Target, a PX domain containing protein from Parabasalia: MNIPISNLSQKKQAQLQLSNVIPPMYISIESYNYESSVKAVVYEIEVGIQNNQMVSTHVIHRRFSAMKTFDTQIRSQFGDSHYLLSFPPKTLFPNTSKAFLEQRSEQLQKYLANLVKIPGLSSSPTFTQFFEIDDSALSDM

Starting minibinder, 69 residues: MSYYERYLSARNDEEKDERLDEILRALGLPPRARRRLRRRVRRHMRRYGIPDDEDDFDEFIHLLIAEEQ

A model of the two together, with the target as the first chain:
């Protein structure tokens, strides 16, 4: 989908303004739901890639465990960056928090929003493959 | 040993129910809620299988608890 930057929420516009990857990007968790086919909660993640005053958007679906594996891989490449935040902690049983998944989603959102501040990240195949970013989206740089 | 590992190590459905009840009791759920969740989890695991790793298992259990409330 291709839309004007002015149509984005303020949070997504702020991510673009603070983005240090080329082209500027945002990564936003939109929702999470249980998916029986994968026996897991699946996070709906929107990726926005800026081209001039327009943003090309697409959606991916990822489990927490897949994002944890991504973190391990990307940390080997960019672990010195201040913007690669600590990955959210695993479940702390016994924990009676009714808001556990909401809190985790918020922590994941902060982690993802900071990824796009890491200079050079868009050159990493680990990053582009995980977020399903096409070479054509990068080549207009 | 994690709760997920204890759940997997159970030899039969009755032991799995007991291991899950330990988790739910530690999380403070009252007896009626624990009985309902044990039944839901048993049906789900029989139909779809047990989650592939601890993180997926933990998120599933927390989601079911949130839905009970």
């Amino acid at each position: 989908m291709n839309i004007p930057i002015s149509n984005l929420s303020q949070k997504k516009q702020a991510q673009l303004q603070l983005s240090n990857v080329i082209p500027p990007m945002y990564i936003s968790i939109e929702s999470y739901n249980y998916e029986s086919s994968v026996k897991a909660v699946v996070y709906e993640i929107e990726v926005g890639i800026q081209n001039n005053q327009m943003v090309s958007t697409h959606v991916i679906h990822r489990r927490f465990s897949a994002m944890k594996t991504f973190d391990t891989q990307i940390r080997s490449q960019f672990g010195d960056s201040h913007y690669l935040l600590s990955f959210p902690p695993k479940t702390l049983f016994p924990n009676t928090s009714k808001a556990f998944l909401e809190q985790r989603s918020e922590q994941l959102q902060k982690y993802l929003a900071n990824l796009v501040k890491i200079p050079g990240l868009s050159s990493s195949p680990t990053f582009t493959q995980f977020f399903e970013i096409d070479d054509s989206a990068l080549s207009d740089m | 040993m994690s709760y997920y590992e204890r759940y997997l190590s159970a030899r039969n459905d009755e032991e799995k129910d007991e291991r899950l009840d330990e988790i739910l009791r530690a999380l403070g759920l009252p007896p009626r809620a624990r009985r309902r969740l044990r039944r839901r989890v048993r049906r789900h695991m029989r139909r779809y299988g047990i989650p592939d790793d601890e993180d997926d298992f933990d998120e599933f259990i927390h989601l079911l608890i949130a839905e009970e409330q």

The target site spans strand residues Y32, N33, Y34, K39, A40, V41 and Y43, helix residues F64, S65, K68, F100, L101 and R104, and nearby loops that include R63, K90 and L92. Every structure and effect here is a model's prediction, untested by experiment.

Each round mutates the incumbent, the best binder so far. The first incumbent is the starting design, which the model cannot place reliably on the target.

## Round 1

Q: Are L27N and L63N together a gain, a loss or neutral for predicted binding?

A: A loss. Leucines in binder helices 2 and 4 become polar, which may weaken helix packing. Neither design docks reliably, so contacts offer no explanation.

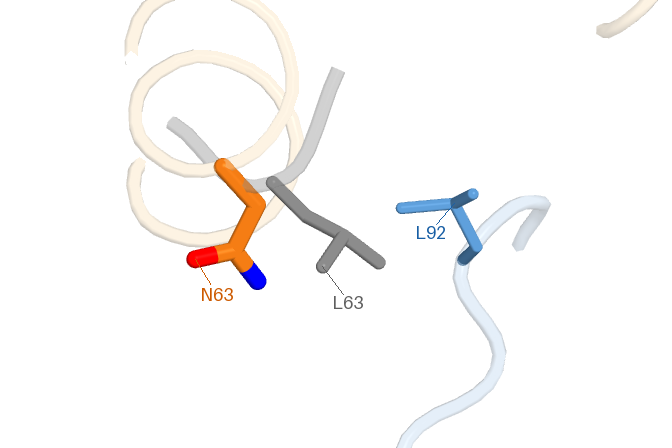
L63N near target L92, with the old binder laid onto the new pose; the old side chain is gray, the new one orange and target residues blue. The close-ups each come from a single predicted structure, whose polar contacts are dashed; the text counts only contacts that most of the models share.

## Round 2

Q: Would you expect D55F with E59W to destabilise the complex?

A: Yes, it is predicted to be less stable. Two acids in binder helix 4 become bulky aromatics. The placement remains uncertain, so the cause is unclear.

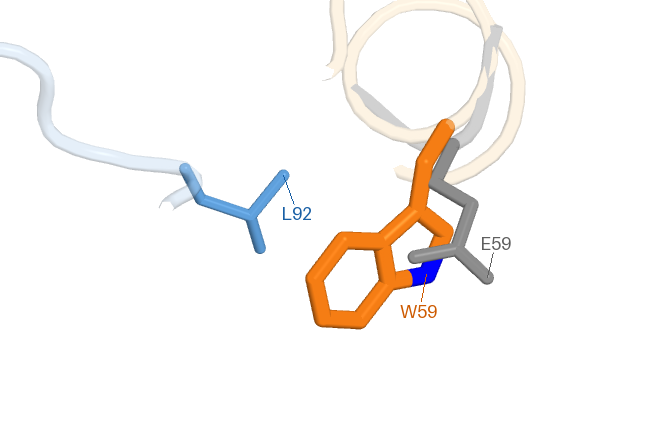
E59W near target L92, with the old binder laid onto the new pose.

## Round 3

Q: Do H44I, P51D and D56S undermine the incumbent?

A: Yes, the prediction worsens. They alter binder helix 3, the following loop and helix 4, but no dependable interface appears to show which matters.

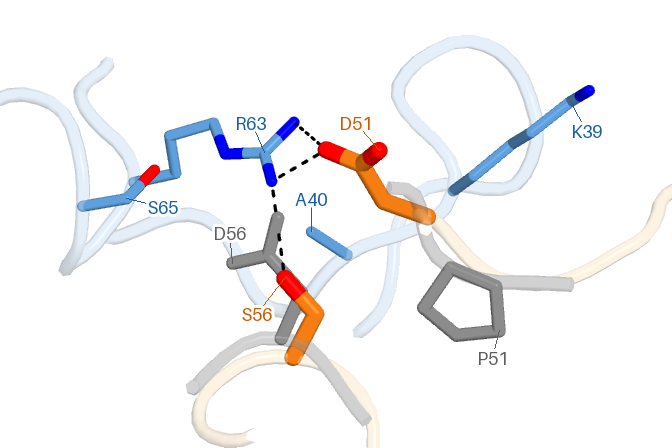
D56S and P51D with target K39, A40, R63 and S65.

## Round 4

Q: Is I23T a gain, a loss or neutral for predicted binding?

A: Roughly neutral. A smaller, more polar side chain in binder helix 2 leaves the docking unresolved, and the starting design stays.

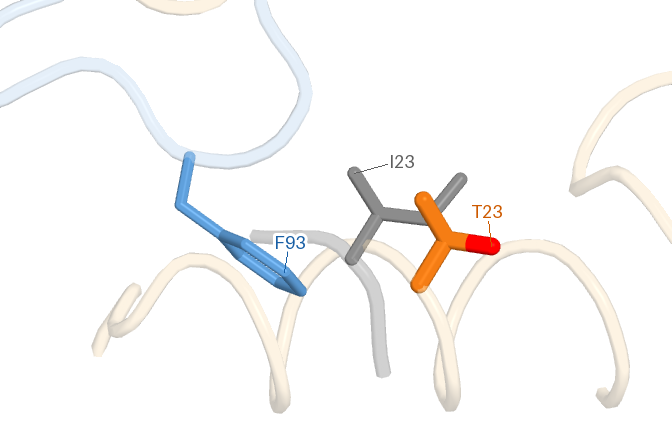
I23T with target F93.

## Round 5

Q: Would you expect D56V to destabilise the complex?

A: Yes, the model favors it less. Valine removes a charge from binder helix 4 and suits helices poorly, but there are no trustworthy contacts to test either explanation.

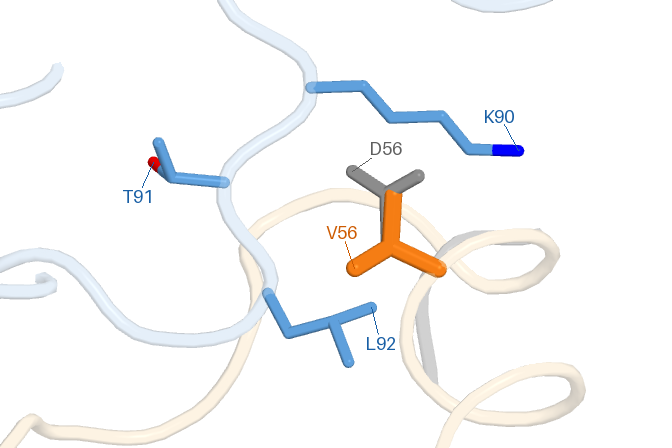
D56V with target K90, T91 and L92, with the old binder laid onto the new pose.

## Round 6

Q: Does F60N undermine the incumbent?

A: No, it improves the prediction and is carried forward. The binder now has a credible pose, with N60 in helix 4 resting against target Y34 and hydrogen bonding to the backbone of target K39. An amide can pair with exposed backbone on a strand, as a phenyl ring cannot, and this probably helps fix the binder's position.

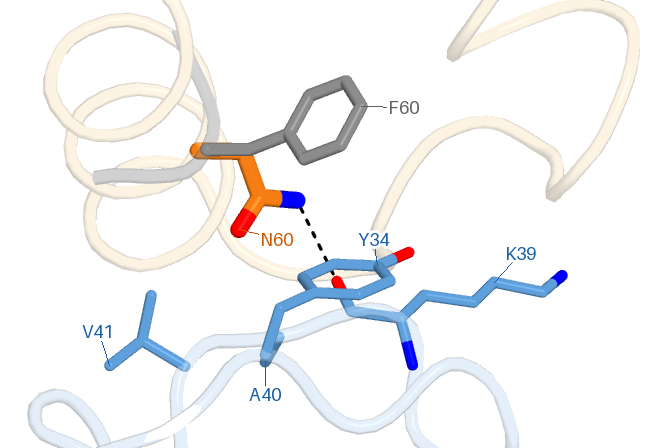
F60N with target Y34, K39, A40 and V41.

## Round 7

Q: Are I50Y, P51A and D53P a gain, a loss or neutral for predicted binding?

A: A large loss. In the incumbent's loop before helix 4, I50 grazes target K39, P51 leans on it, and D53 meets target S65. The variant has no reliable placement. Moving a proline may reshape this loop, though no mutation is isolated.

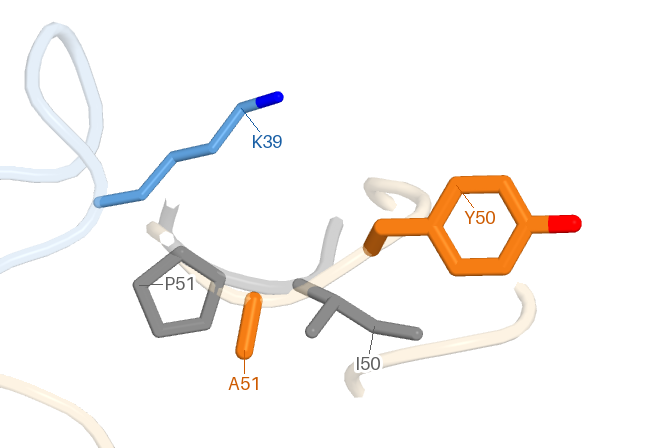
P51A and I50Y near target K39, with the variant laid onto the earlier design's pose.

## Round 8

Q: Would you expect H44Y, I50G and H62A to destabilise the complex?

A: Yes, severely, in the model. Binder H44 had hydrogen bonded to target Y34, I50 had brushed target K39, and H62 had lain against target F100. The docking is now uncertain. Alanine may be too small to cover F100, but all three mutations are suspects.

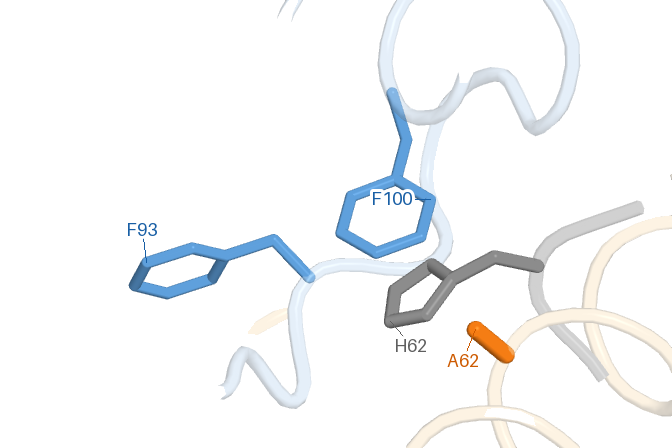
H62A with target F93 and F100.

## Round 9

Q: Do P30S, H44T and L63F undermine the incumbent?

A: No, they build on it greatly in the prediction, and all are kept. In binder helix 4, F63 retains the leucine's contacts with target Y34, V41 and L101 and also reaches Y32 and N33. Binder T44 still touches target Y34 but loses the histidine's hydrogen bond, while loop position 30 makes no lasting contact either way.

Binder N60 also gains target A40 and binder H62 gains L101, although binder Y48 and E59 shed some contacts. A larger ring filling a mostly hydrophobic patch is a plausible explanation, but F63 is not tested alone.

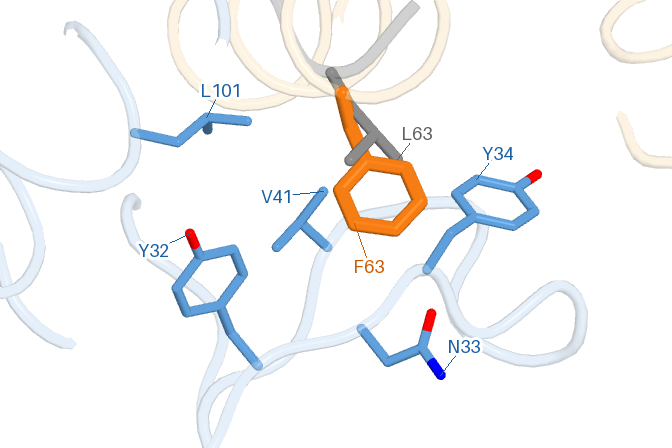
L63F with target Y32, N33, Y34, V41 and L101.

## Round 10

Q: Are E59D and H62N a gain, a loss or neutral for predicted binding?

A: A large loss. Binder E59 had formed a salt bridge with target R104 and a hydrogen bond with Y43, while binder H62 lay across target S97, F100 and L101. With both shortened, the model cannot settle on a pose. Aspartate keeps the charge, so reach may matter, as may losing the histidine ring.

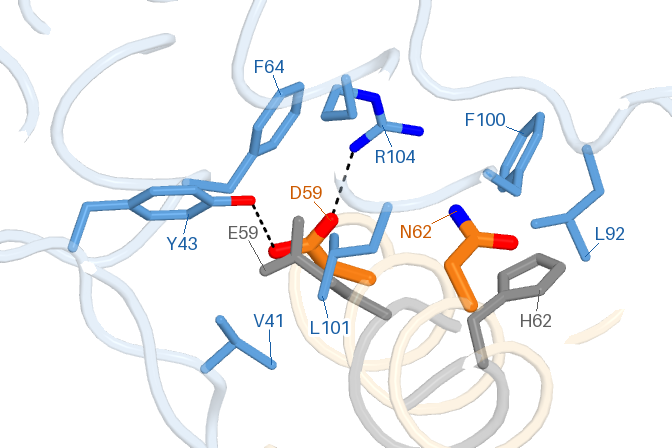
E59D and H62N with target V41, Y43, F64, L92, F100, L101 and R104.

## Round 11

Q: Would you expect D52Y, E59K and N60V to destabilise the complex?

A: Yes, a sharp drop in stability is predicted. The mutations remove the acids that paired with target R63 and R104, and the amide that bonded to the backbone of target K39 and V41. Binder K59 might also repel R104. No convincing pose survives, and the blame cannot be divided.

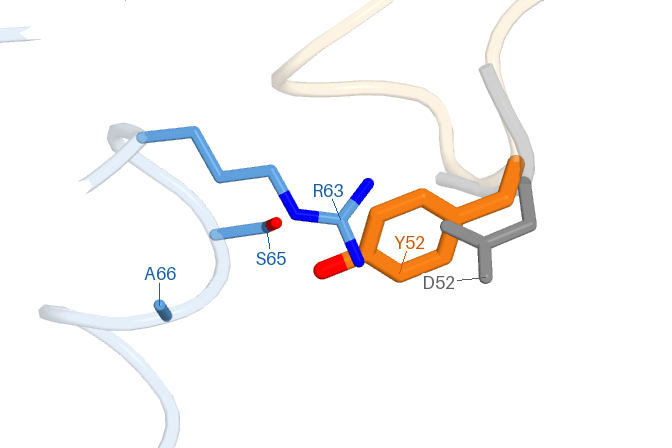
D52Y near target R63, S65 and A66, with the variant laid onto the earlier design's pose.

## Round 12

Q: Do Y48H and Q69H undermine the incumbent?

A: No, the variant keeps pace in the prediction, but is not adopted. In binder helix 3, histidine rests on target S36 as tyrosine did. The binder's last residue loses only glancing contact with target T96, S97 and K98. Both positions seem to tolerate these swaps.

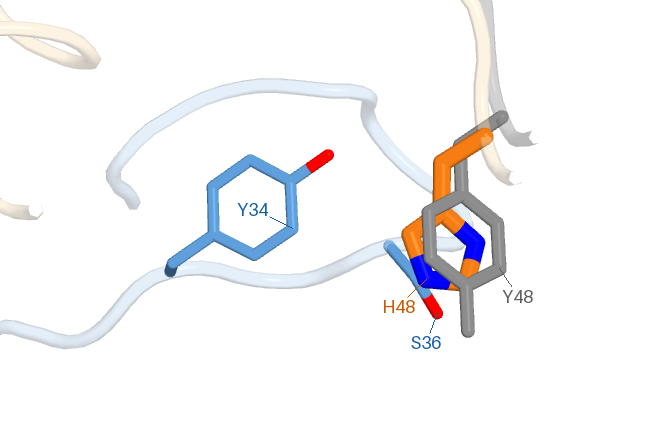
Y48H with target Y34 and S36.

## Round 13

Q: Are D55E and H62T a gain, a loss or neutral for predicted binding?

A: A large loss. Binder E55 trades the aspartate's salt bridges with target K68 and K90 for one with R104, and adds hydrogen bonds to T91. Binder T62 touches target N95 and L101 but gives up S97 and F100. Elsewhere, binder Y3 and I23 meet target F93, while binder E54 loses its salt bridge to K90. The binder appears to shift, and its new contacts do not compensate.

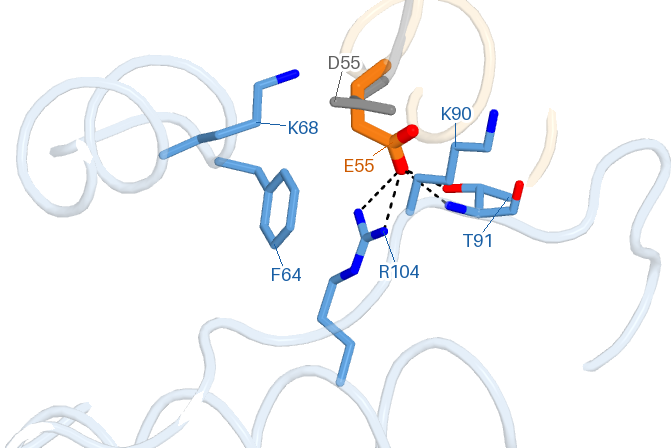
D55E with target F64, K68, K90, T91 and R104.

## Round 14

Q: Would you expect T44Q with N60F to destabilise the complex?

A: Yes, it is modelled as much less stable. Binder Q44 adds a hydrogen bond to target S36. Binder F60 still touches target Y34, but loses A40 and the backbone bonds to K39 and V41. Binder D56 also loses contacts at target R63 and S65. Given round 6, the missing amide is the likelier cause.

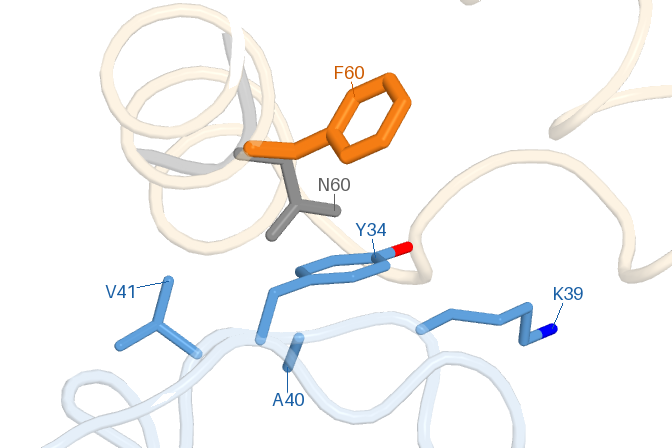
N60F with target Y34, K39, A40 and V41.

## Round 15

Q: Do I50G and N60F undermine the incumbent?

A: Yes, heavily, according to the model. Binder G50 skims target K39 much as isoleucine did. F60 again forfeits the backbone hydrogen bonds, and binder F63 loses target Y32. Glycine may loosen the loop, but the repeated pattern points to position 60.

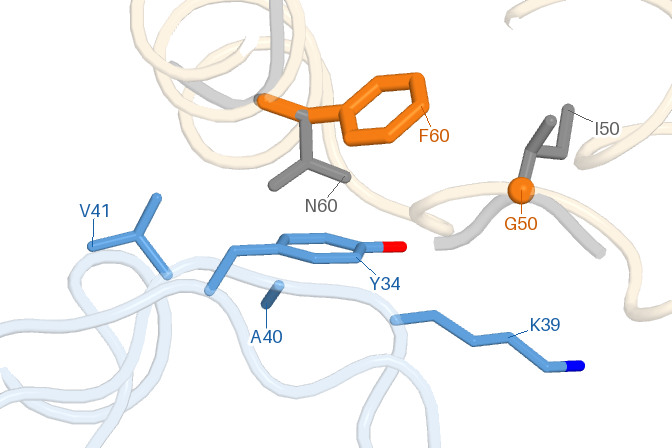
N60F and I50G with target Y34, K39, A40 and V41.

## Round 16

Q: Are I50L and H62Y a gain, a loss or neutral for predicted binding?

A: A gain, and both are carried forward. Binder L50 still only grazes target K39. Binder Y62 leaves target S97, keeps F100 and L101, adds L92 and hydrogen bonds to the backbone of K90. Tyrosine's ring and hydroxyl seem suited to a hydrophobic patch bordered by free backbone, though L50 may contribute.

Binder L27 now meets target F100, and binder D56 bonds to the backbone of F64, while binder E59 lies less closely against target V41 and Y43.

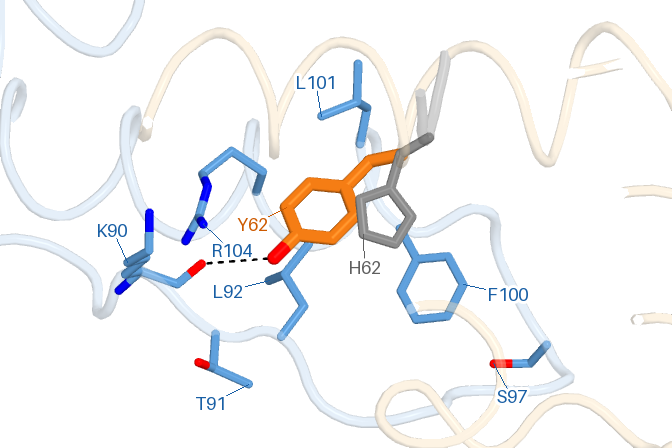
H62Y with target K90, T91, L92, S97, F100, L101 and R104.

## Round 17

Q: Would you expect D52E with E54L to destabilise the complex?

A: Yes, markedly, in the prediction. Binder E52 preserves the salt bridge with target R63, but L54, early in helix 4, loses the glutamate's backbone hydrogen bond to target K90. Binder D58 swaps its K90 salt bridge for a hydrogen bond to T91, and binder Y48 moves from target Y34 to K39. Disrupted pairing around K90 may explain the loss, though neither mutation is isolated.

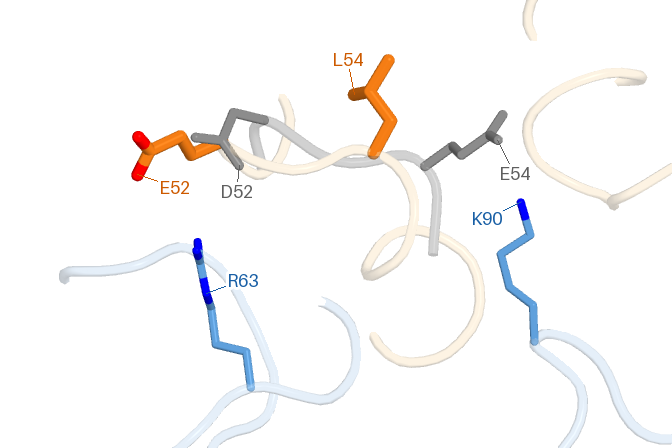
D52E and E54L with target R63 and K90.

## Round 18

Q: Do L50V, E59L and Y62W undermine the incumbent?

A: Yes, the prediction is far worse. Binder V50 drifts from target K39. Binder L59 touches target V41 and F64 but cannot bond to Y43 or R104. Binder W62 sits on target S97 and F100, losing L92, L101 and the K90 backbone bond. Binder D55 also loses its K90 salt bridge. Hydrophobic contact apparently cannot replace these polar links.

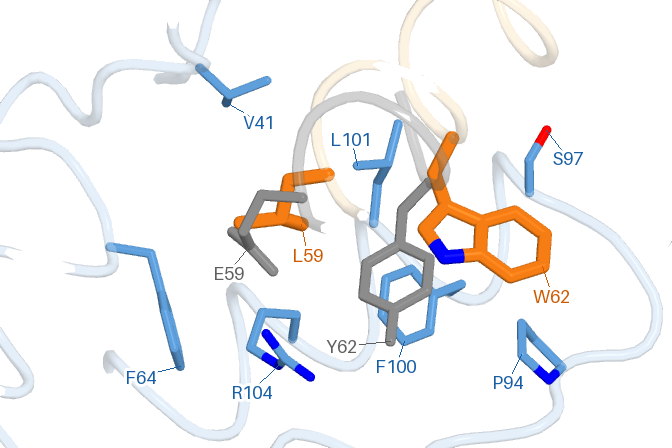
Y62W and E59L with target V41, F64, P94, S97, F100, L101 and R104.

## What the target wants

The best design comes from round 16 and carries P30S, H44T, I50L, F60N, H62Y and L63F. It is predicted to bind far better than the start, with a confidently modelled interface.

Final binder: MSYYERYLSARNDEEKDERLDEILRALGLSPRARRRLRRRVRRTMRRYGLPDDEDDFDENIYFLIAEEQ

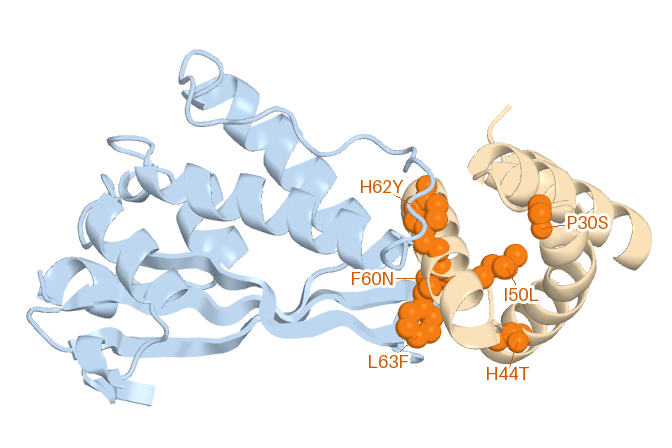
The final complex, with the target pale blue, the binder pale orange and side chains that differ from the start as orange spheres.

The predictions favor an interface carried by binder helix 4 and the loop before it. Asparagine at 60, bonding to the backbone of target K39 and V41, has the clearest support, since it improves the design by itself. Beside it, the model favors phenylalanine at 63 against target Y32, Y34, V41 and L101, and tyrosine at 62 against L92, F100 and L101, although both arrive with other mutations. Binder L27, L29 and I65 help cover target F100.

The target's basic residues favor acidic partners: binder D52 and D56 for R63, D55 for K68 and K90, D58 for K90, and E59 for R104. Binder E54 adds a backbone bond to K90.

The predictions argue against hydrophobic residues at 60, small residues or tryptophan at 62, and removing or resizing these acids, though most of that evidence comes from combined mutations. Extra hydrophobic surface looks useful where it preserves the hydrogen bonds and salt bridges around it.